# Fitting an antibody to a DUF3343 domain

A surface rich in alanine, glycine and proline gives an antibody few side chains to grip, so shape and exposed backbone have to serve as well. This site on a DUF3343 domain-containing protein from Faecousia poses that problem, with small-residue loops set between helices that carry both leucine and glutamate. All structures and binding outcomes here were computed, not measured in an assay.

Target sequence: MSQICVTFRSITAAQNAARALERAGLPAQVLRTPRALQEQGCGYCVRAPAEPESIRQLLTAERIAFRRLYRRGADGAWQEAEP

Starting antibody Fv: VH: DVQLQESGPSLVKPSQTLSLTCSVTGDSISNRLWSWIRKFPGNRLEYMGYVLVKVPAFYNPSLKSRISITRDTSKNQYYLDLNSVTTEDTATYYCANVNLGYWGQGTLVTVSA VL: DIVLTQSPATLSVTPGNSVSLSCRASQSISNFLHWYQQKSHESPRLLIKAASTLQSGIPSRFSGSGSGTDFTLSINSVETEDFGMYFCQQVFTNNRTFGGGTKLEIK

Backbone model:
């Protein structure tokens, strides 16, 4: 099972993204970014159970900018998802 | 005001392909997560899979090579194909967006010789 | 796959009494759990989203609690319209599996 984390600069941006994913019918949860993934200015993320490209397309359709998109592997390590 | 309606045959012979259509009104199917779920005799629900965007659909591993879920955005419809059916595939089939609570009325499909 | 175990399988209750229905997940699913009611010849009806969020149009006698692996649906003062099947569903993974259900019936 893959877990996806999308990082944002603010809690408001994360909340907007979560609402957009929920409107698509995708469960979404706003969390503090895991410490291993924290980068300057991006302390919040949105977790949702879908493929990275699906999340990217949904956020793009809603014109919602995000910083980075990570996938968690079976071993528990986070890796940045690329197109 | 969003409505989902399943359509297709109510009787399918073993070894054939079960094909169902979900027609959606009141909302576009684009960029929405659309699922197929079935309910067996005895009240067991099984999640079959979903389609969301252009990427390949997700399928329940127990159905792996037998299932296909596709969509046609110009018709605002999405589809289920289940190959090589047996009597164990007899169930009521639902189309749904589960997270938003949208469900079709369900259609009973009986697999019988 | 995440297995959801619902208990009891059948619960007999006299209207007016309160009940709790259990759903246990085989691994942590945070709060990614939905509760449904399904009456005979009807489609599932979403009652509770995300473990505890009561959906619009659902009577306030329904409530949900829990997080992680153990979840509870509570019905205060059961009414005759409440009898039927209750299912939990995890939406933590792509394979959004259902529990086996609890039948709520009149005693």
């Amino acid at each position: 099972m893959s877990q996806i984390c999308v990082t944002f600069r603010s809690i408001t941006a994360a909340q907007n993204a979560a609402r957009a994913l929920e409107r698509a019918g995708l469960p979404a949860q706003v969390l503090r970014t895991p410490r291993a993934l924290q980068e300057q200015g991006c302390g919040y993320c949105v977790r949702a159970p879908a493929e990275p490209e699906s999340i990217r397309q949904l956020l793009t359709a809603e014109r919602i900018a995000f910083r980075r998109l990570y996938r968690r592997g079976a071993d528990g390590a986070w890796q940045e998802a690329e197109p | 005001d969003v409505q989902l309606q399943e359509s297709g045959p109510s009787l399918v012979k073993p070894s054939q392909t079960l094909s169902l259509t979900c027609s959606v009104t009141g909302d576009s199917i684009s960029n929405r997560l659309w699922s197929w779920i079935r309910k067996f005799p005895g009240n067991r629900l099984e999640y079959m899979g979903y389609v969301l965007v252009k990427v390949p659909a997700f399928y329940n591993p127990s159905l792996k090579s037998r299932i296909s879920i596709t969509r046609d955005t110009s018709k605002n419809q999405y589809y289920l194909d289940l190959n090589s059916v047996t009597t164990e595939d007899t169930a009521t089939y639902y189309c749904a967006n589960v997270n938003l609570g949208y469900w079709g009325q369900g259609t009973l499909v009986t697999v019988s010789a | 796959d995440i297995v959801l175990t619902q208990s009891p399988a059948t619960l007999s209750v006299t209207p007016g009494n309160s009940v709790s229905l259990s759903c246990r997940a085989s691994q942590s699913i945070s709060n990614f759990l939905h509760w449904y009611q399904q009456k005979s010849h009807e489609s599932p009806r979403l009652l509770i989203k995300a473990a505890s969020t009561l959906q619009s149009g659902i009577p306030s006698r329904f409530s949900g609690s829990g997080s992680g692996t153990d979840f509870t649906l509570s019905i205060n003062s059961v009414e005759t319209e409440d009898f039927g099947m209750y299912f939990c569903q995890q939406v933590f993974t792509n394979n959004r599996t259902f529990g086996g259900g609890t039948k709520l019936e009149i005693k």

Numbering is sequential along each chain. Antibody residues are marked heavy-chain or light-chain, and all others belong to the target.

In the starting model, heavy-chain Leu33 made a backbone hydrogen bond with Ala24, and CDR-H2 lay against the helix spanning Glu53 to Leu58. Heavy-chain Asn99 and light-chain Lys49 engaged Glu22, while light-chain Phe32 covered Pro27 and Gln29.

## 1. Light-chain Asn31Ser

Predicted binding after light-chain Asn31Ser was on par with that of the starting design, which remained the current lead. Both side chains only grazed Gln29, so shortening this polar CDR-L1 residue apparently put little at stake.

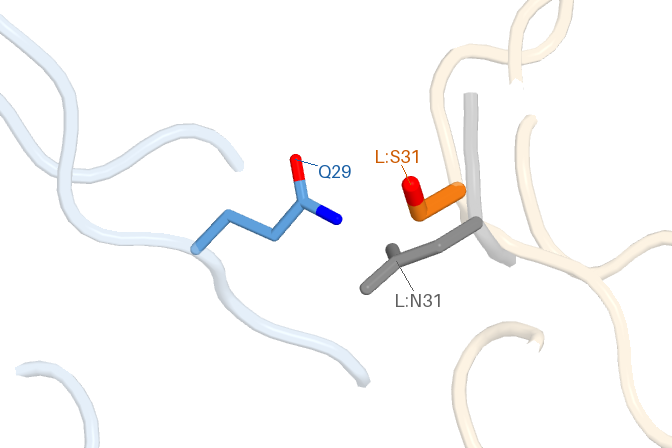
Light-chain Asn31Ser beside Gln29, with the old side chain gray, the new one orange and target residues blue. Throughout, dashed lines are the polar contacts of just the one model drawn; a bond that most other predictions lack is treated as absent in the text.

## 2. Light-chain Arg96His

For the light-chain Arg96His mutant, binding was predicted to improve, and it became the current lead. The CDR-L3 arginine had hydrogen-bonded to the Pro49 backbone, whereas histidine scarcely reached that residue. Elsewhere, heavy-chain Leu33 settled onto Gly25 and Leu26, and the heavy-chain Lys54 backbone bonded to Gln57, though heavy-chain Leu52 left Ser54. Removing the long cation may have let the antibody seat better.

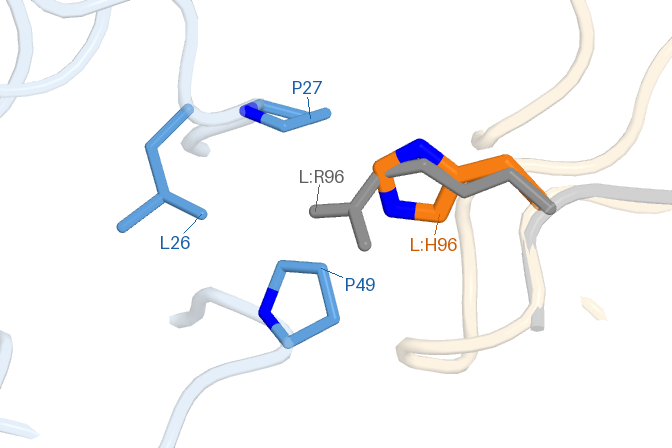
Light-chain Arg96His near Leu26, Pro27 and Pro49.

## 3. Heavy-chain Lys54Gly/Asn99His

The model suggested that heavy-chain Lys54Gly/Asn99His greatly loosened binding relative to the current lead. In CDR-H3, histidine kept the Glu22 hydrogen bond and added packing against Glu22 and Leu26. In CDR-H2, glycine lost the backbone bond to Gln57, and its neighbors shifted on the helix. Either a more flexible loop or a crowding ring could have been responsible.

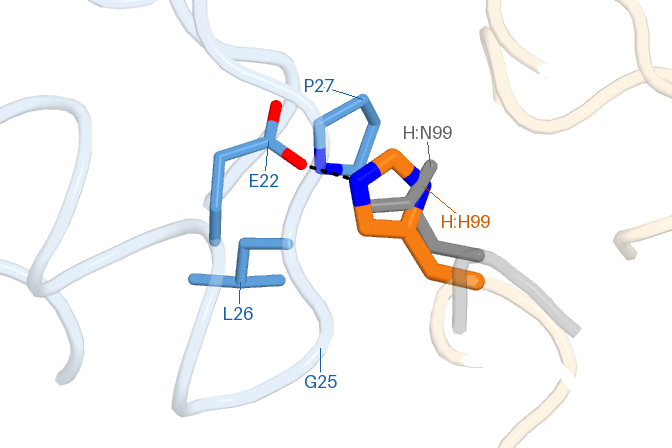
Heavy-chain Asn99His beside Glu22, Gly25, Leu26 and Pro27.

## 4. Heavy-chain Asn99Ile/light-chain Lys49Tyr

With heavy-chain Asn99Ile/light-chain Lys49Tyr, the prediction was for much weaker binding. The mutant could not be placed reliably on the target, so its contacts were unknown. The asparagine had hydrogen-bonded to Glu22 and the framework lysine had formed a salt bridge with it, so the carboxylate plausibly lost both partners.

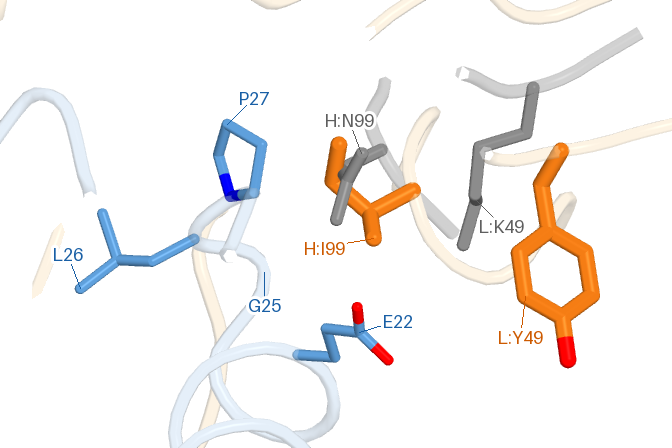
Heavy-chain Asn99Ile/light-chain Lys49Tyr with Glu22, Gly25, Leu26 and Pro27.

## 5. Heavy-chain Asn99Asp/light-chain Phe32Val

The antibody bearing heavy-chain Asn99Asp/light-chain Phe32Val was expected to hold the target far less well than the current lead. No trustworthy arrangement of the complex emerged. On chemical grounds, aspartate would put a negative charge where Glu22 had found a hydrogen-bond donor, and valine would cover less of Pro27 and Gln29 than the aromatic ring had.

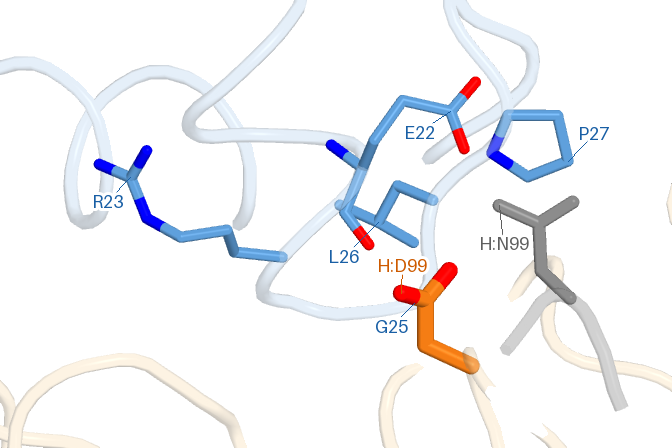
Heavy-chain Asn99Asp with Glu22, Arg23, Gly25 and Pro27.

## 6. Light-chain Asn94Ser

Computed binding after light-chain Asn94Ser was worse than that of the current lead. Asparagine had only brushed the target's N-terminus and the Pro49 to Glu51 stretch. Serine packed against Ala50 and hydrogen-bonded to Glu51, and heavy-chain Tyr50 gained bonds nearby. However, heavy-chain Leu33 left Gly25 and Leu26, and heavy-chain Asn31 left Leu58, suggesting that the local gains cost a better fit elsewhere.

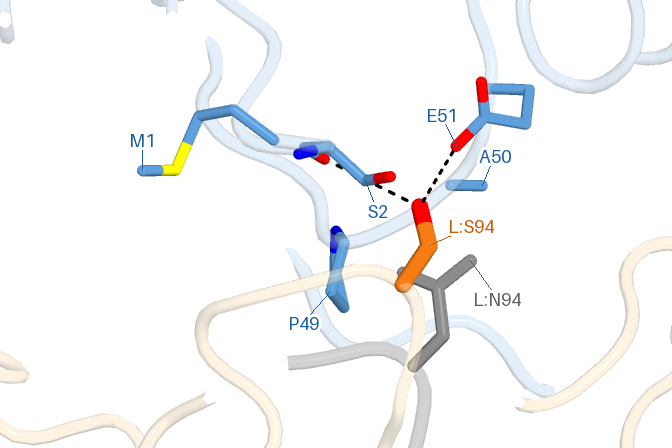
Light-chain Asn94Ser near Met1, Ser2, Pro49, Ala50 and Glu51.

## 7. Heavy-chain Arg32Lys/light-chain Asn94Glu

For heavy-chain Arg32Lys/light-chain Asn94Glu, predicted binding improved, and both substitutions were carried forward. The CDR-H1 lysine kept arginine's packing against Ala24 and added a hydrogen bond to the Arg23 backbone, at a helix end where free carbonyls suit a cation. Glutamate rested against Ala50 but sat close to the like-charged Glu51. The new contacts may have outweighed that repulsion, although neither substitution was tested alone.

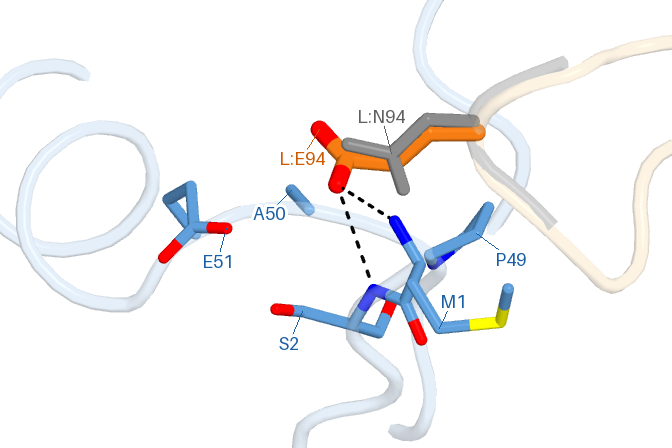
Light-chain Asn94Glu near Met1, Ser2, Pro49, Ala50 and Glu51.

## 8. Heavy-chain Val53Tyr

Modeling indicated that heavy-chain Val53Tyr sharply loosened binding compared with the new lead. Valine had nestled against Ser54, Gln57 and Leu58, whereas tyrosine merely skimmed Gln57, and heavy-chain Asn31 also lost Leu58. The ring was probably too large for this spot on the helix.

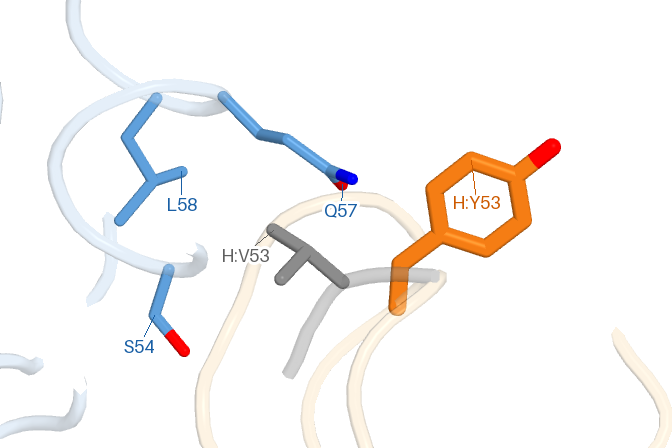
Heavy-chain Val53Tyr beside Ser54, Gln57 and Leu58.

## 9. Heavy-chain Val53Gly/Asn99Val

Heavy-chain Val53Gly/Asn99Val was predicted to weaken binding severely. Glycine gave up the packing against the helix, while the new CDR-H3 valine still met Gly25 and Pro27 but could not hydrogen-bond to Glu22. Both losses probably mattered, and fresh contacts elsewhere with Arg23, Ala28 and Ser54 did not compensate.

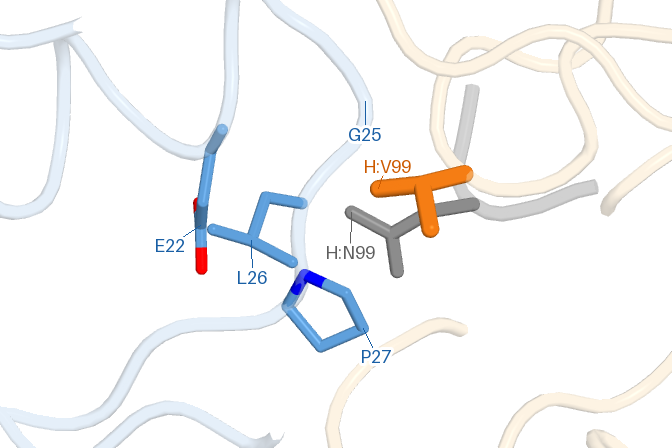
Heavy-chain Asn99Val beside Glu22, Gly25, Leu26 and Pro27.

## 10. Heavy-chain Asn31Gly/light-chain His96Ser

The antibody carrying heavy-chain Asn31Gly/light-chain His96Ser was expected to bind about as well as the current lead, which was retained. Glycine kept only a trace of asparagine's contact with Leu58, and serine lost histidine's marginal touch on Pro49. Neither original side chain seemed to bear much load.

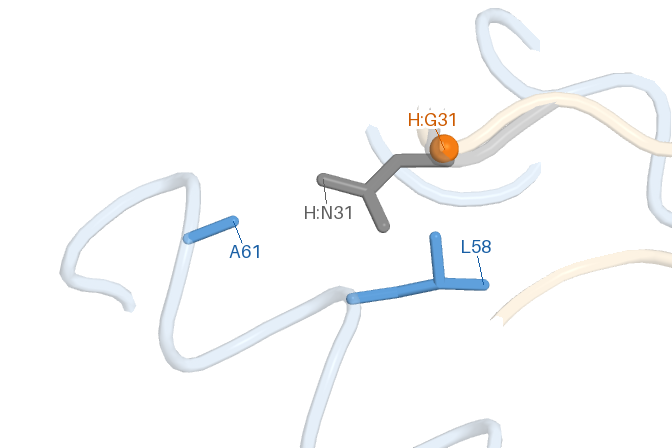
Heavy-chain Asn31Gly near Leu58 and Ala61.

## 11. Light-chain Leu33Phe/His96Ser

Predicted binding after light-chain Leu33Phe/His96Ser was better, and this mutant became the current lead. Neither new residue made a lasting contact with the target, and of the old pair only histidine had come near it. Yet light-chain Phe32 gained packing against Pro49, and heavy-chain Asn97 bonded to the Ala24 backbone. The effect was presumably indirect, perhaps through repacking beneath the loops. The serine had also appeared in the preceding neutral mutant, which hinted at a role for the phenylalanine without isolating it.

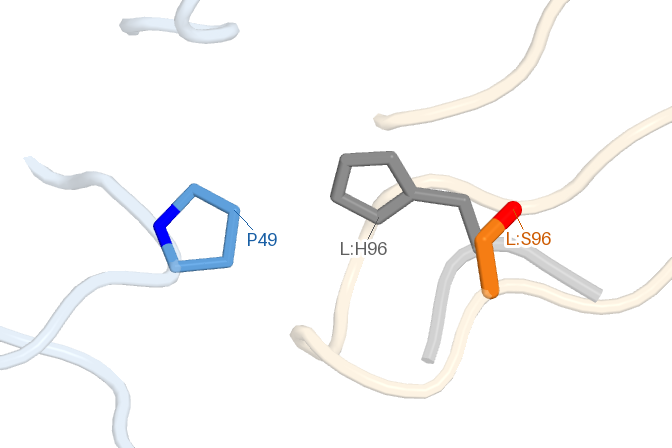
Light-chain His96Ser near Pro49.

## 12. Heavy-chain Lys54Thr/Asn99Phe

For heavy-chain Lys54Thr/Asn99Phe, computed binding deteriorated greatly. Threonine replaced the backbone bond to Gln57 with side-chain bonding and packing. Phenylalanine spread over Glu22 and the Gly25 to Pro27 loop but offered no hydrogen bond, and heavy-chain contacts with Gly25, Ser54 and Leu58 fell away elsewhere. Covering a carboxylate with a nonpolar ring was a likely cost, though the threonine may have contributed.

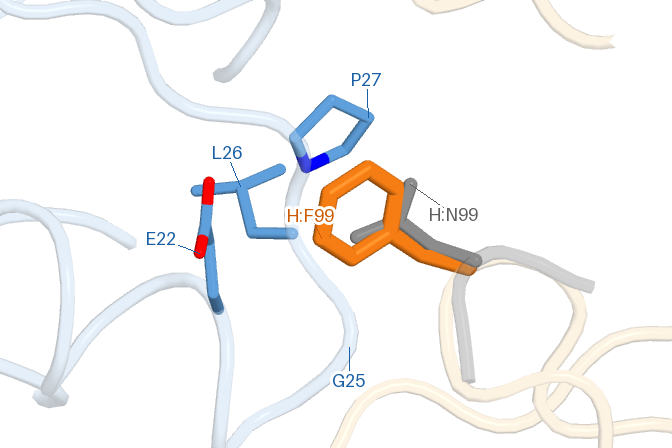
Heavy-chain Asn99Phe beside Glu22, Gly25, Leu26 and Pro27.

## 13. Heavy-chain Leu100Phe

The modeled complex suggested that heavy-chain Leu100Phe loosened binding. The ring kept leucine's contact with Gly25 and also reached Arg23. However, heavy-chain Asn97 lost its bond to Ala24, and heavy-chain Leu33 and Asn31 slipped off Gly25 and Leu58, respectively. The extra bulk may have nudged these neighbors away.

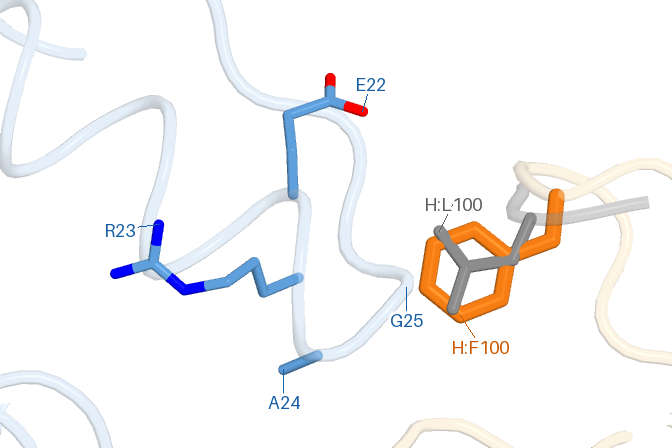
Heavy-chain Leu100Phe beside Glu22, Arg23, Ala24 and Gly25.

## 14. Heavy-chain Tyr50Thr/Leu52Trp

With heavy-chain Tyr50Thr/Leu52Trp, the prediction was weaker binding than the current lead's. Threonine dropped tyrosine's faint contact with Pro49, while tryptophan extended leucine's footprint from Leu58 to Gln57 and Ala61. Meanwhile heavy-chain Lys32 lost its bond to Arg23, and heavy-chain Leu33 traded Gly25 for Ala24 and Leu58. Wider coverage of the helix apparently came with a disturbed CDR-H1, though either substitution could have caused it.

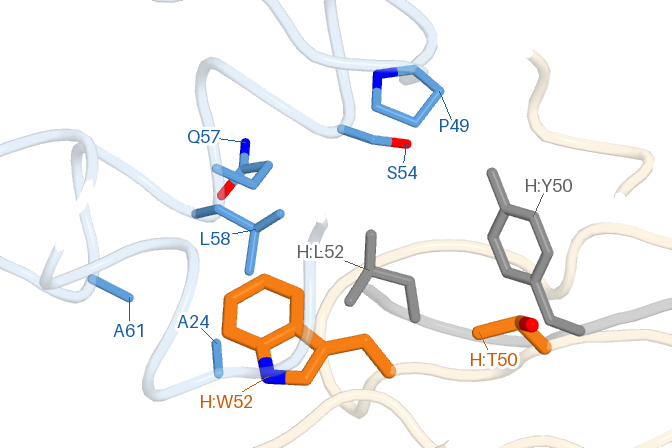
Heavy-chain Tyr50Thr/Leu52Trp near Ala24, Pro49, Gln57, Leu58 and Ala61.

## 15. Heavy-chain Lys32Ile/Leu52Phe

The antibody bearing heavy-chain Lys32Ile/Leu52Phe was expected to hold the target about as well as the current lead, and was not carried forward. Isoleucine stayed against Ala24 but lost the bond to Arg23. Phenylalanine kept Leu58 and added Ala24, Leu26 and Ser54, so broader packing may have offset the missing polar contact.

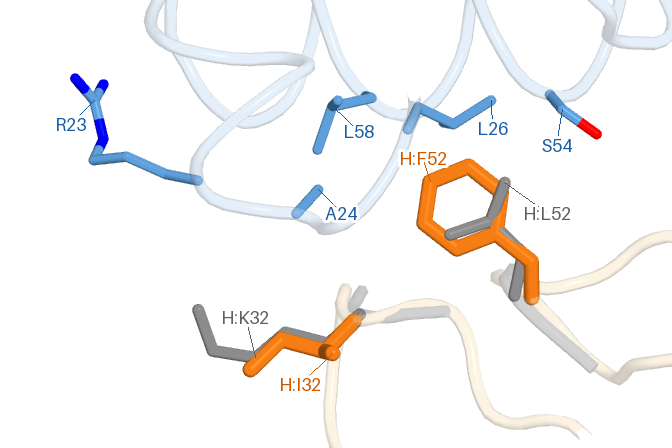
Heavy-chain Lys32Ile/Leu52Phe near Arg23, Ala24, Leu26, Ser54 and Leu58.

## 16. Heavy-chain Asn99Val/light-chain Glu94Ser

Predicted binding after heavy-chain Asn99Val/light-chain Glu94Ser was far worse than that of the current lead. Serine removed the like charge near Glu51 and exchanged packing against Ala50 for a bond to the Pro49 backbone. Valine again kept Gly25 and Pro27 while losing the Glu22 hydrogen bond. That loss was a likely cause, but the same serine had also fared poorly alone in an earlier lead.

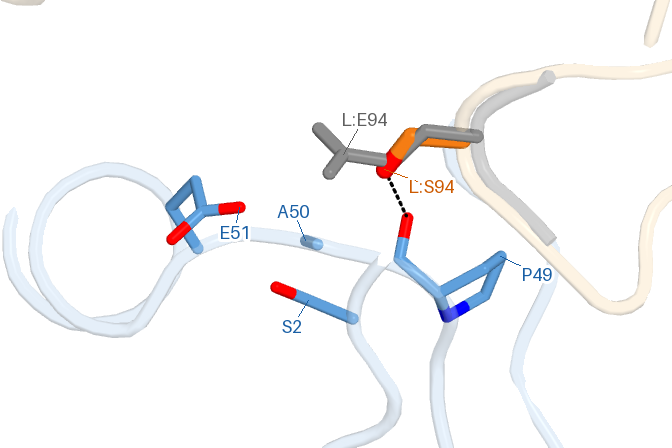
Light-chain Glu94Ser near Ser2, Pro49, Ala50 and Glu51.

## 17. Heavy-chain Lys54Leu

For heavy-chain Lys54Leu, binding was predicted to deteriorate. Leucine preserved the backbone bond to Gln57 and added packing there, so the local contacts did not explain the result. More distant losses may have mattered: heavy-chain Asn31 left Leu58, heavy-chain Asn97 released Ala24, and light-chain Ser30 released Gln29.

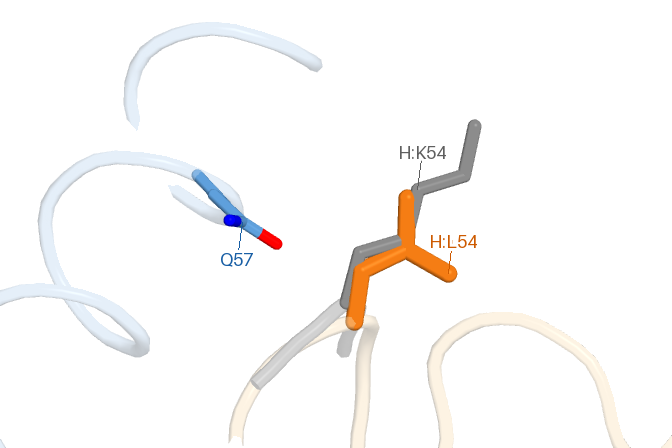
Heavy-chain Lys54Leu beside Gln57.

## 18. Heavy-chain Asn31Gly

The model suggested that heavy-chain Asn31Gly left binding essentially unchanged, and the current lead stood. Packing against Leu58 faded and heavy-chain Asn97 lost its bond to Ala24, while light-chain Glu94 gained contact with Met1. Neither lost contact therefore looked essential, which cautioned against blaming them alone for earlier declines.

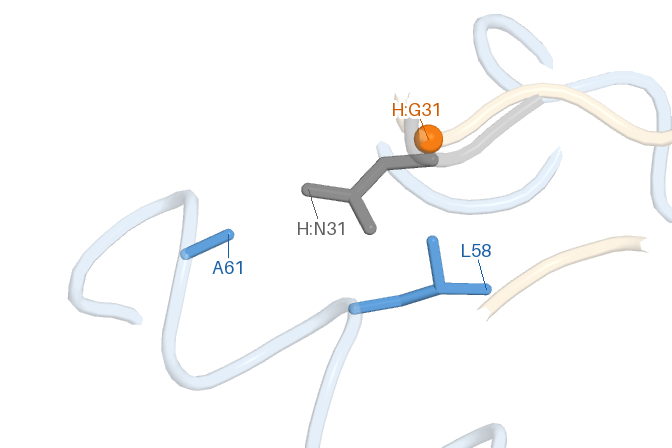
Heavy-chain Asn31Gly near Leu58 and Ala61.

## What the target wants from a binder

The best design was mutant 11, predicted to bind far better than the start. It carried heavy-chain Arg32Lys and light-chain Leu33Phe/Asn94Glu/Arg96Ser.

Final sequence: VH: DVQLQESGPSLVKPSQTLSLTCSVTGDSISNKLWSWIRKFPGNRLEYMGYVLVKVPAFYNPSLKSRISITRDTSKNQYYLDLNSVTTEDTATYYCANVNLGYWGQGTLVTVSA VL: DIVLTQSPATLSVTPGNSVSLSCRASQSISNFFHWYQQKSHESPRLLIKAASTLQSGIPSRFSGSGSGTDFTLSINSVETEDFGMYFCQQVFTENSTFGGGTKLEIK

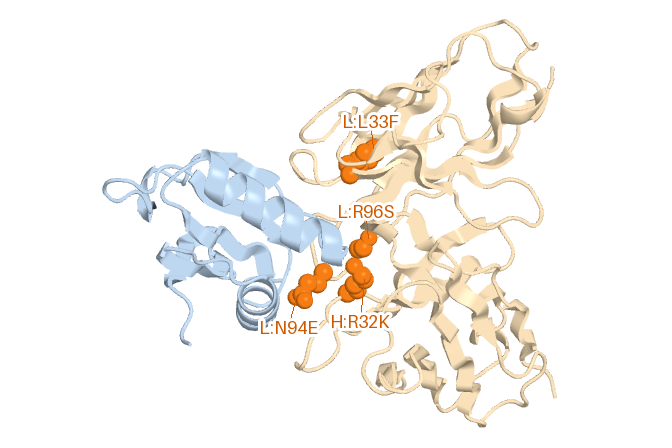
The final complex, with the target pale blue, the antibody pale orange and side chains that differ from the start as orange spheres.

The predictions favored a close, partly polar fit from Glu22 to Pro27. A compact, neutral hydrogen-bond donor, heavy-chain Asn99, met Glu22 alongside the cation of light-chain Lys49. Every mutant replacing that asparagine fared far worse, although each carried a second substitution. Heavy-chain Lys32 and Leu33 engaged the target's exposed backbone, and the aromatic light-chain Phe32 spanned Pro27, Gln29 and Arg47 to Pro49.

Against the Ser54 to Leu58 helix, the models preferred a small branched hydrophobe at heavy-chain 53, with lysine retained at heavy-chain 54. Heavy-chain 31 tolerated glycine, and light-chain 31 tolerated serine. The better designs had something shorter than arginine at light-chain 96, with glutamate accepted at light-chain 94 despite Glu51.

The predictions argued against aromatic bulk at heavy-chain 53, 99 or 100, serine at light-chain 94, and stripping Glu22 of its polar partners. Extra local contacts were a poor guide, since they often came with a weaker fit elsewhere.